The target was a DUF6884 domain-containing protein from Cyanobacteriota.

Target sequence: MEMKVAVSQVMHMVIAATSYNMGLIACSMSKSQEARRAKELYTGDLFKKSRRYLELMGVRYVILSAKLGVIEPEEIICPYECTLNEMDFIARQGWAQKVASRIQEIEPRGGKLLILAPKRYREFASYLPAQKYELEAPLAGKRIGQQQAWLKHQIQLLQSPATILGVEQ

Starting nanobody, numbered sequentially along the chain: QVQLVESGGGLVQVGGSLRLSCVVSGSINLAGRIGWYRQAPGKRREMVADIPVFGNPNYAGSVKGRFTISRDNAKKTSYLQMNNVKPEDTGVYYCRLYRGDDYWGQGTQVTVSS

The predicted pose of the binder on its target:
Amino acid sequence: MEMKVAVSQVMHMVIAATSYNMGLIACSMSKSQEARRAKELYTGDLFKKSRRYLELMGVRYVILSAKLGVIEPEEIICPYECTLNEMDFIARQGWAQKVASRIQEIEPRGGKLLILAPKRYREFASYLPAQKYELEAPLAGKRIGQQQAWLKHQIQLLQSPATILGVEQ
Amino acid sequence: QVQLVESGGGLVQVGGSLRLSCVVSGSINLAGRIGWYRQAPGKRREMVADIPVFGNPNYAGSVKGRFTISRDNAKKTSYLQMNNVKPEDTGVYYCRLYRGDDYWGQGTQVTVSS
Repeated sequence: MEMKVAVSQVMHMVIAATSYNMGLIACSMSKSQEARRAKELYTGDLFKKSRRYLELMGVRYVILSAKLGVIEPEEIICPYECTLNEMDFIARQGWAQKVASRIQEIEPRGGKLLILAPKRYREFASYLPAQKYELEAPLAGKRIGQQQAWLKHQIQLLQSPATILGVEQ
Repeated sequence: QVQLVESGGGLVQVGGSLRLSCVVSGSINLAGRIGWYRQAPGKRREMVADIPVFGNPNYAGSVKGRFTISRDNAKKTSYLQMNNVKPEDTGVYYCRLYRGDDYWGQGTQVTVSS
């Protein structure tokens, strides 16, 4: 009973975590040298794993850019050099307010948002109505290697026979 | 290459039942969100139902309670069980897989006759 419950709890946790209205992933500093779809422009490992995780979950997502704010994944973007890490506090506040406003335009219903982004890229969350948007940031509090490992594990779960074999009946 | 092939369409009497199947072929597993859309002549394609790899199905209001979507990940197949069909359910039914990119089948015709 306890072993069956423990396995059921793991499968239940994965299932419960999939009711997201939208995903948000941070861009990376490393980029392809040619213009392409935004989802293909950024080459950083965390970005690629975050993109892969959301796509395997079937969750629609947007990309957070220090320069461009909120980007749709299919949007053609030229490479650029800009990062929140090089902005002062006032500039980051302006960016955060603009991002929050844009998110409310894209998903006005509110609901559950999955944020796969570093702390500075999550600062926009304080400008969202707290009772309307439920925010989950599973990478928060993890060191970069732990974040990569967590994402790798989620991707492996989504690709394993035990996880991919959905339950019918 | 990922391909989606719908089957099970045809004629069905008002109030009857029909089961559509969508088989996904290629080297890709069934991870993602798989769903069914329909289009009547002269109208826009509309969502009927979808279901993520994990989580609850989602239905258009016009079919809720009558249609049931399911997925068999091992067979890379989605099913749409259509019960108590109505004339307005007539149209071409398309399977869709969203996994960052969209993949669409070519469609299967459903015709509801009185």

All structures were computed, and the effect of each swap was inferred from those predictions rather than measured.

## Mutant 1: N29I and D101E

With N29I and D101E, the binder's predicted engagement with the target was severely impaired. Its N29, in CDR1, had only grazed the target's L158 and Q159, while D101, in CDR3, had no steady partner. The mutant could not be placed reliably on the target, and those sparse contacts explained neither why nor which swap was responsible.

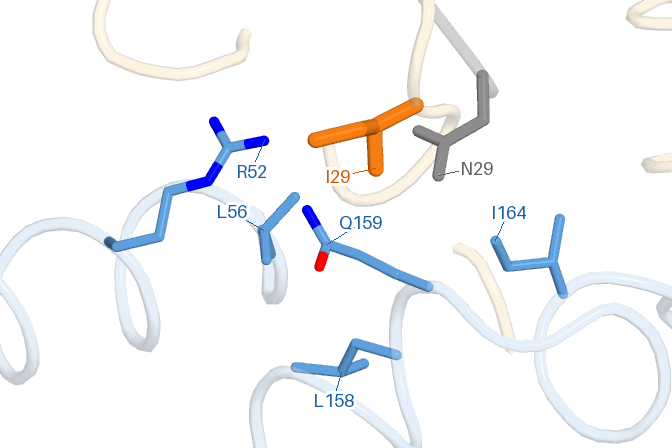
N29I overlaid on the earlier pose near target L158 and Q159, with the old side chain gray, the new one orange and target residues blue. In every panel, a dashed line is a polar contact in that particular model; the text follows the consensus of the predictions, so the two can differ.

## Mutant 2: P52Q and G55A

For the CDR2 swaps P52Q and G55A, the predicted call was better. Proline had brushed the target's M57, whereas glutamine hydrogen-bonded to its S19 and the backbone of Y20. The new alanine also rested against S19. Elsewhere, binder D102 gained a salt bridge to target R60, although A31 and G100 lost contacts. A polar side chain and a small methyl group seemed to suit this target loop, and both swaps were carried forward, their separate contributions unresolved.

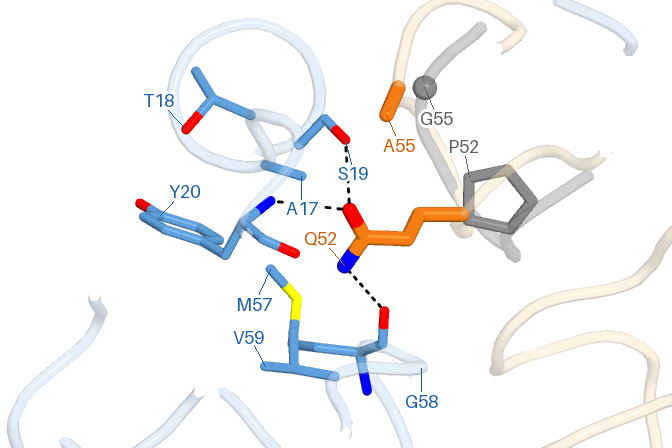
P52Q and G55A beside target S19, Y20 and M57.

## Mutant 3: G32A and Y98E

Following G32A and Y98E, the target was predicted to be bound far worse than by the best design so far. Binder G32 had shared a backbone hydrogen bond with target L56, and Y98 had lain across target G58, V59 and R60. No reliable pose remained. Crowding at the glycine or loss of the aromatic ring could each have been the cause.

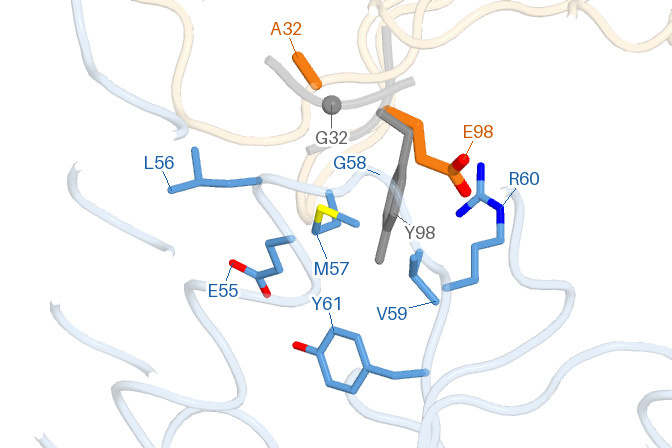
G32A and Y98E overlaid on the earlier pose along target E55 to Y61.

## Mutant 4: Q52K

When the binder took on Q52K, its predicted engagement fell sharply. The glutamine had hydrogen-bonded to the target's S19 and Y20, and with lysine the complex had no dependable arrangement. Lysine is longer, charged and unable to accept a hydrogen bond, so it was probably a poor substitute for the neutral amide.

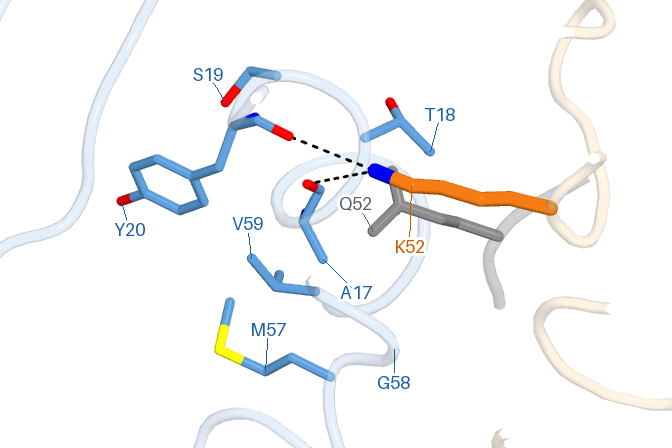
Q52K near target S19 and Y20.

## Mutant 5: R96Y

The call on R96Y was better predicted binding. This CDR3 arginine had stood close to the target's R60, positive charge against positive charge. Tyrosine hydrogen-bonded to R60 instead, plausibly turning repulsion into attraction. Nearby, binder G100 regained its backbone hydrogen bond to target K39, and D101 formed a salt bridge with target R37. The swap joined the best design so far.

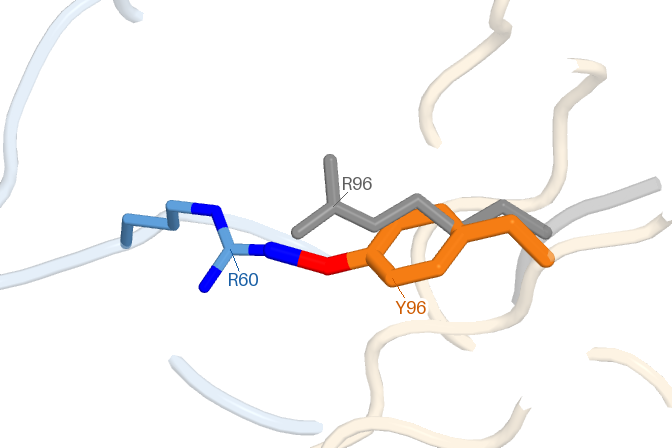
R96Y beside target R60.

## Mutant 6: N29D

After N29D, modelled binding was weaker than for the best design so far. In that design, binder N29 hydrogen-bonded to the backbone of target L158 and leaned on I164. Aspartate only skimmed Q159. It has nearly the shape of asparagine but cannot donate a hydrogen bond, which may have cost it the backbone contact.

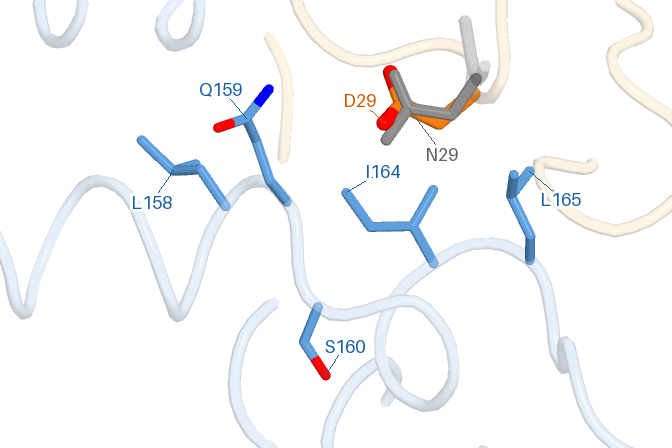
N29D near target L158, Q159 and I164.

## Mutant 7: Q52L

With Q52L, engagement was predicted to be impaired. Leucine gave up glutamine's contact with target S19 and its hydrogen bond to the Y20 backbone, settling against A17 and M57. Its binder neighbours shifted too, V53 leaving target M57 and A55 moving from S19 to T18. Nonpolar contact apparently did not repay the loss of the amide's fit.

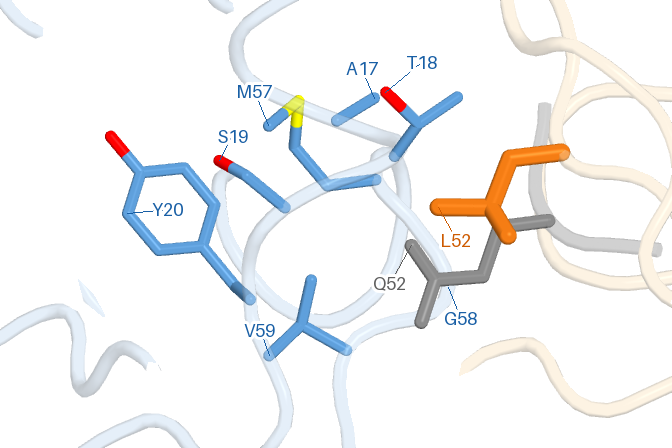
Q52L among target A17, S19, Y20 and M57.

## Mutant 8: G32P

For G32P, the predicted call was far worse. The backbone hydrogen bond between binder G32 and target L56 gave way to a complex with no trustworthy pose. Proline lacks a backbone NH and restricts the chain's shape. Since the mutant containing G32A had also fared very badly, this close approach probably depended on glycine's small size or flexibility.

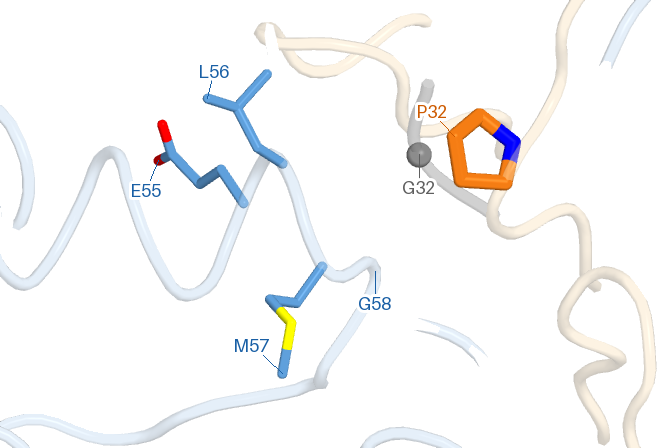
G32P beside target L56, M57 and G58.

## Mutant 9: F54L and D101W

Following F54L and D101W, the target was expected to be bound about as well as before, and neither swap was kept. Binder F54 had nestled against target V14, L158, T163 and I164, whereas leucine touched the area only lightly. Tryptophan replaced aspartate's salt bridges to target R37 and K39 with surface contact, and removed a negative charge near target E74. Either both swaps were tolerated or their effects offset each other.

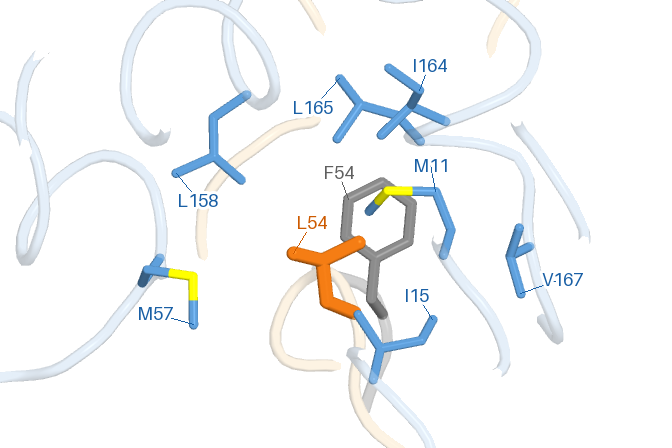
F54L among target I15, M57, L158 and I164.

## Mutant 10: N56T and D101T

When the binder took on N56T and D101T, its predicted engagement was preserved, and the best design so far stood. In CDR2, threonine turned a glancing contact with target A17 into a backbone hydrogen bond and also touched A16. At binder position 101, the salt bridges vanished without replacement, and Y96 lost its bond to target R60. Gains in CDR2 may have balanced losses in CDR3.

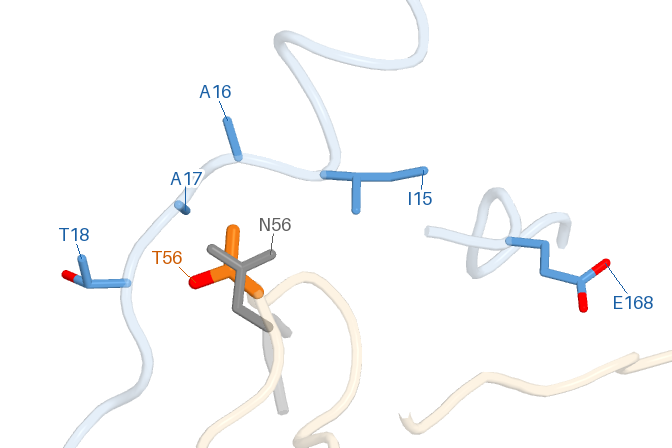
N56T beside target A16 and A17.

## Mutant 11: G100L

The call on G100L was far worse predicted binding. This CDR3 glycine had hydrogen-bonded through its backbone to target K39, and the leucine mutant found no convincing position on the target. Glycine allows tight turns that other residues resist, so leucine may have distorted the loop or simply lacked room.

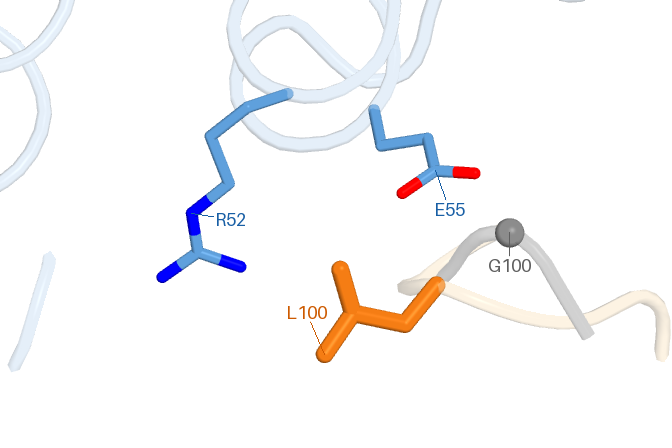
G100L near target R52 and E55.

## Mutant 12: R33E and I51Y

After R33E and I51Y, modelled binding was much poorer than for the best design so far. Binder R33 had rested on target G58 and hydrogen-bonded to its backbone, while I51 had no lasting target contact. The mutant's placement was uncertain. Glutamate could not donate arginine's hydrogen bond, but the bulky tyrosine might equally have disturbed the nanobody itself.

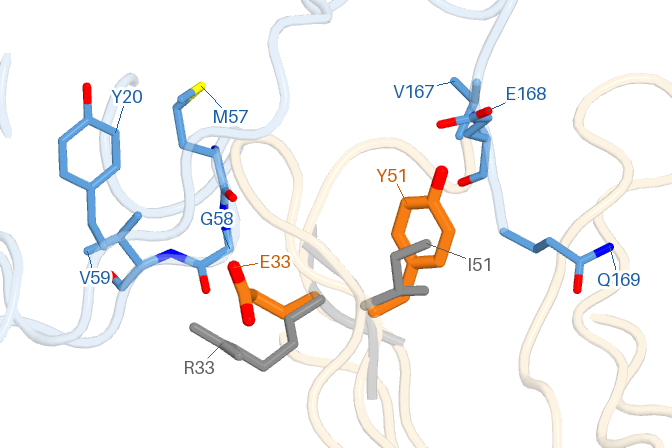
R33E and I51Y overlaid on the earlier pose near target Y20, G58 and V167.

## Mutant 13: Y98F

With Y98F, predicted engagement was greatly impaired. Phenylalanine covered the same target residues as tyrosine, G58, V59 and R60, and binder Q52 even gained a hydrogen bond to the G58 backbone. The contacts did not explain the drop, although the missing hydroxyl was the only chemical difference.

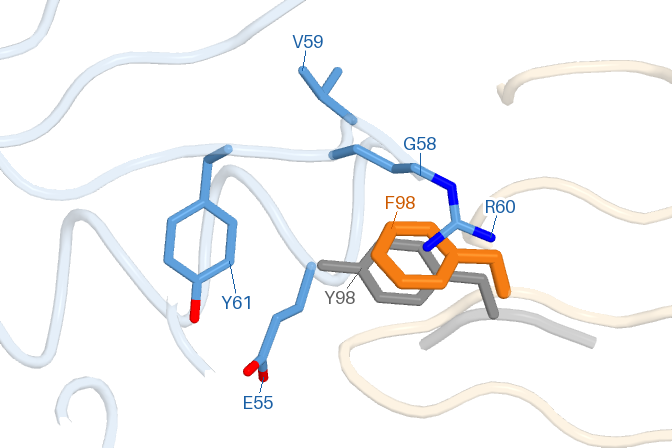
Y98F against target G58, V59 and R60.

## Mutant 14: A31I

For A31I, the predicted call was no real difference, and alanine stayed. The larger CDR1 side chain kept its contact with target L56 and reached T163 and I164 as well. Meanwhile, binder N29 lost its hydrogen bond to the target's L158 backbone. There seemed to be room here, but filling it brought no net gain.

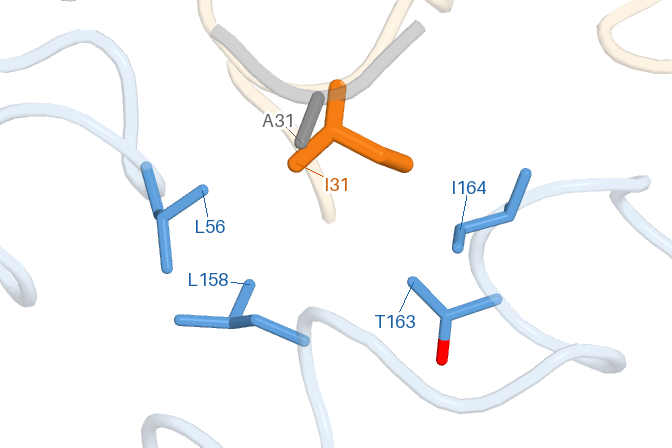
A31I between target L56, T163 and I164.

## Mutant 15: A55E

Following A55E, the target was predicted to be bound less well than by the best design so far. Glutamate kept alanine's contact with target S19, added T18 and hydrogen-bonded to the S19 backbone, while the distant salt bridge from binder D101 to target R37 disappeared. The richer local contacts did not account for the decline. One possibility was the cost of drawing a charge out of water with no opposite charge to meet it.

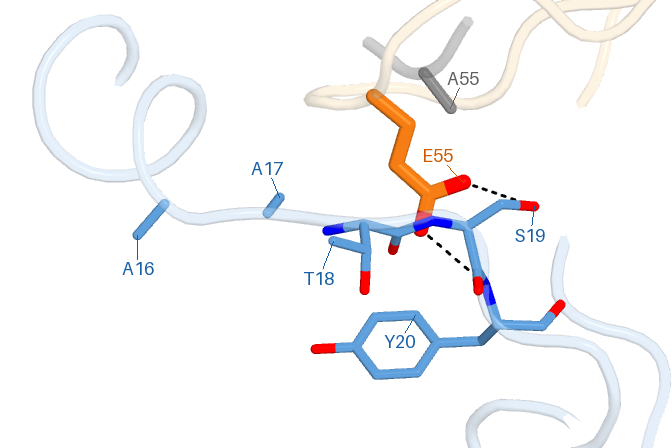
A55E beside target T18 and S19.

## Mutant 16: Y98N

When the binder took on Y98N, its predicted engagement was badly impaired. Asparagine left the target's G58 to R60 stretch and hydrogen-bonded to E55, and the nanobody adopted a different pose. Taken with Y98F, this suggested that neither a ring nor a polar group alone could stand in for tyrosine.

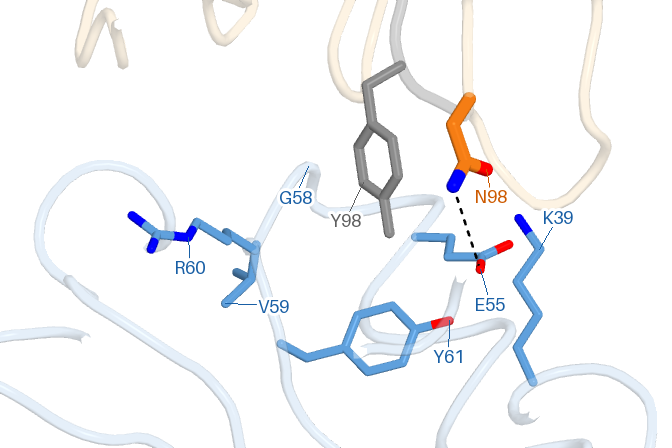
Y98N near target E55, G58, V59 and R60.

## Mutant 17: Q52K

The call on Q52K, now in a binder carrying Y96, was worse predicted binding. This time lysine held a pose, keeping the hydrogen bond to the target's Y20 backbone but moving from S19 to G58. As with leucine, binder V53 lost target M57 and A55 lost S19. Glutamine's value therefore seemed to lie in how it seated the loop, beyond that hydrogen bond alone.

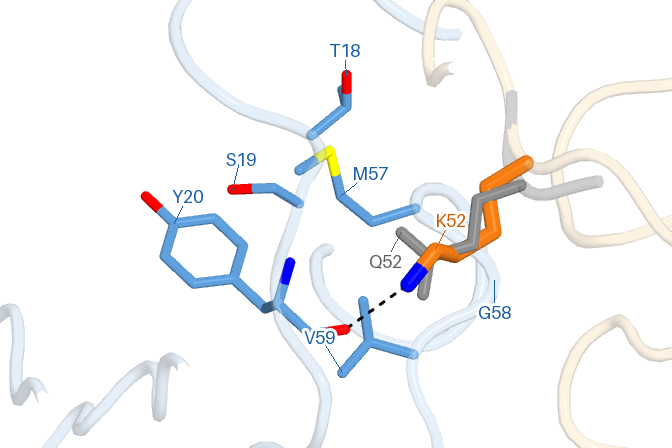
Q52K near target S19, Y20 and G58.

## Mutant 18: V53P

After V53P, the target was predicted to be bound better than by the best design so far, and the swap was kept. Proline retained valine's contacts with target M57 and L158 and added L165. Binder F54 reached target L157 and N29 hydrogen-bonded to the Q159 backbone, while framework N73 let go of target I164. The nonpolar ring suited this hydrophobic patch and may also have steadied CDR2.

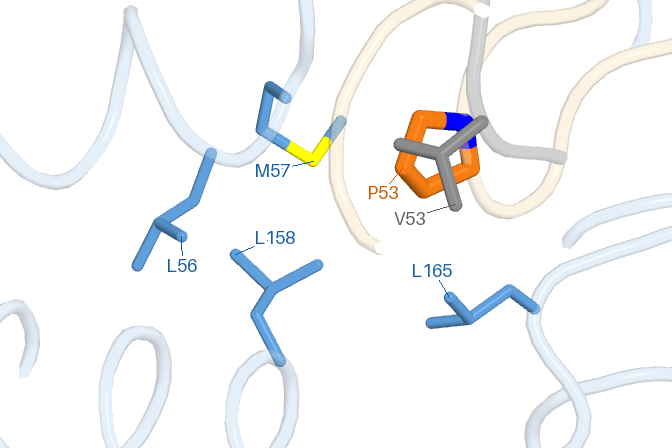
V53P against target M57, L158 and L165.

## What the predictions favored

The best design overall carried P52Q, V53P, G55A and R96Y. It had a confidently modelled interface and was predicted to bind far better than the starting nanobody.

Final sequence: QVQLVESGGGLVQVGGSLRLSCVVSGSINLAGRIGWYRQAPGKRREMVADIQPFANPNYAGSVKGRFTISRDNAKKTSYLQMNNVKPEDTGVYYCYLYRGDDYWGQGTQVTVSS

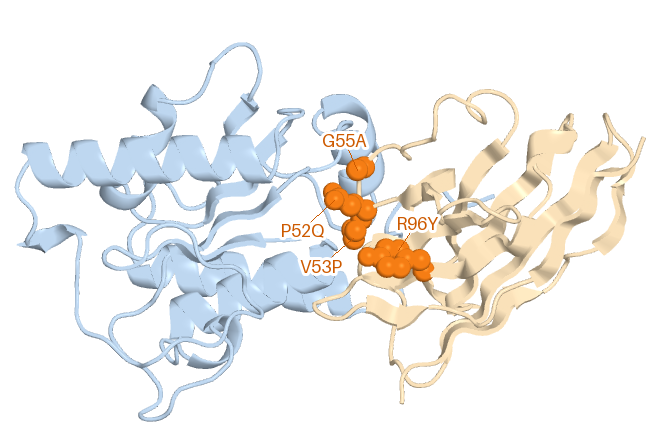
The final complex, with the target pale blue, the binder pale orange and side chains that differ from the start as orange spheres.

Along the target's L56 to R60 stretch, the predictions favored a close backbone approach by binder G32, contact from R33, and tyrosines at 96 and 98. Position 96 did better with a neutral hydrogen-bonding partner for target R60 than with a like charge, and binder D102 supplied the opposite charge. Near target K39, they favored keeping binder G100.

At the target's S19 and Y20, they favored the binder's neutral Q52 with a small A55 nearby. The hydrophobic patch of target M57, L158 and L165 suited binder P53, with F54 alongside, while binder N29 offered a hydrogen-bond donor to the neighbouring target backbone. Binder positions 31, 54, 56 and 101 appeared more forgiving, although the last three were changed only in pairs.

The predictions disfavored replacing the binder's glycines at 32 and 100, substituting even phenylalanine for Y98, putting lysine or leucine at 52, and adding negative charge at 29 or 55.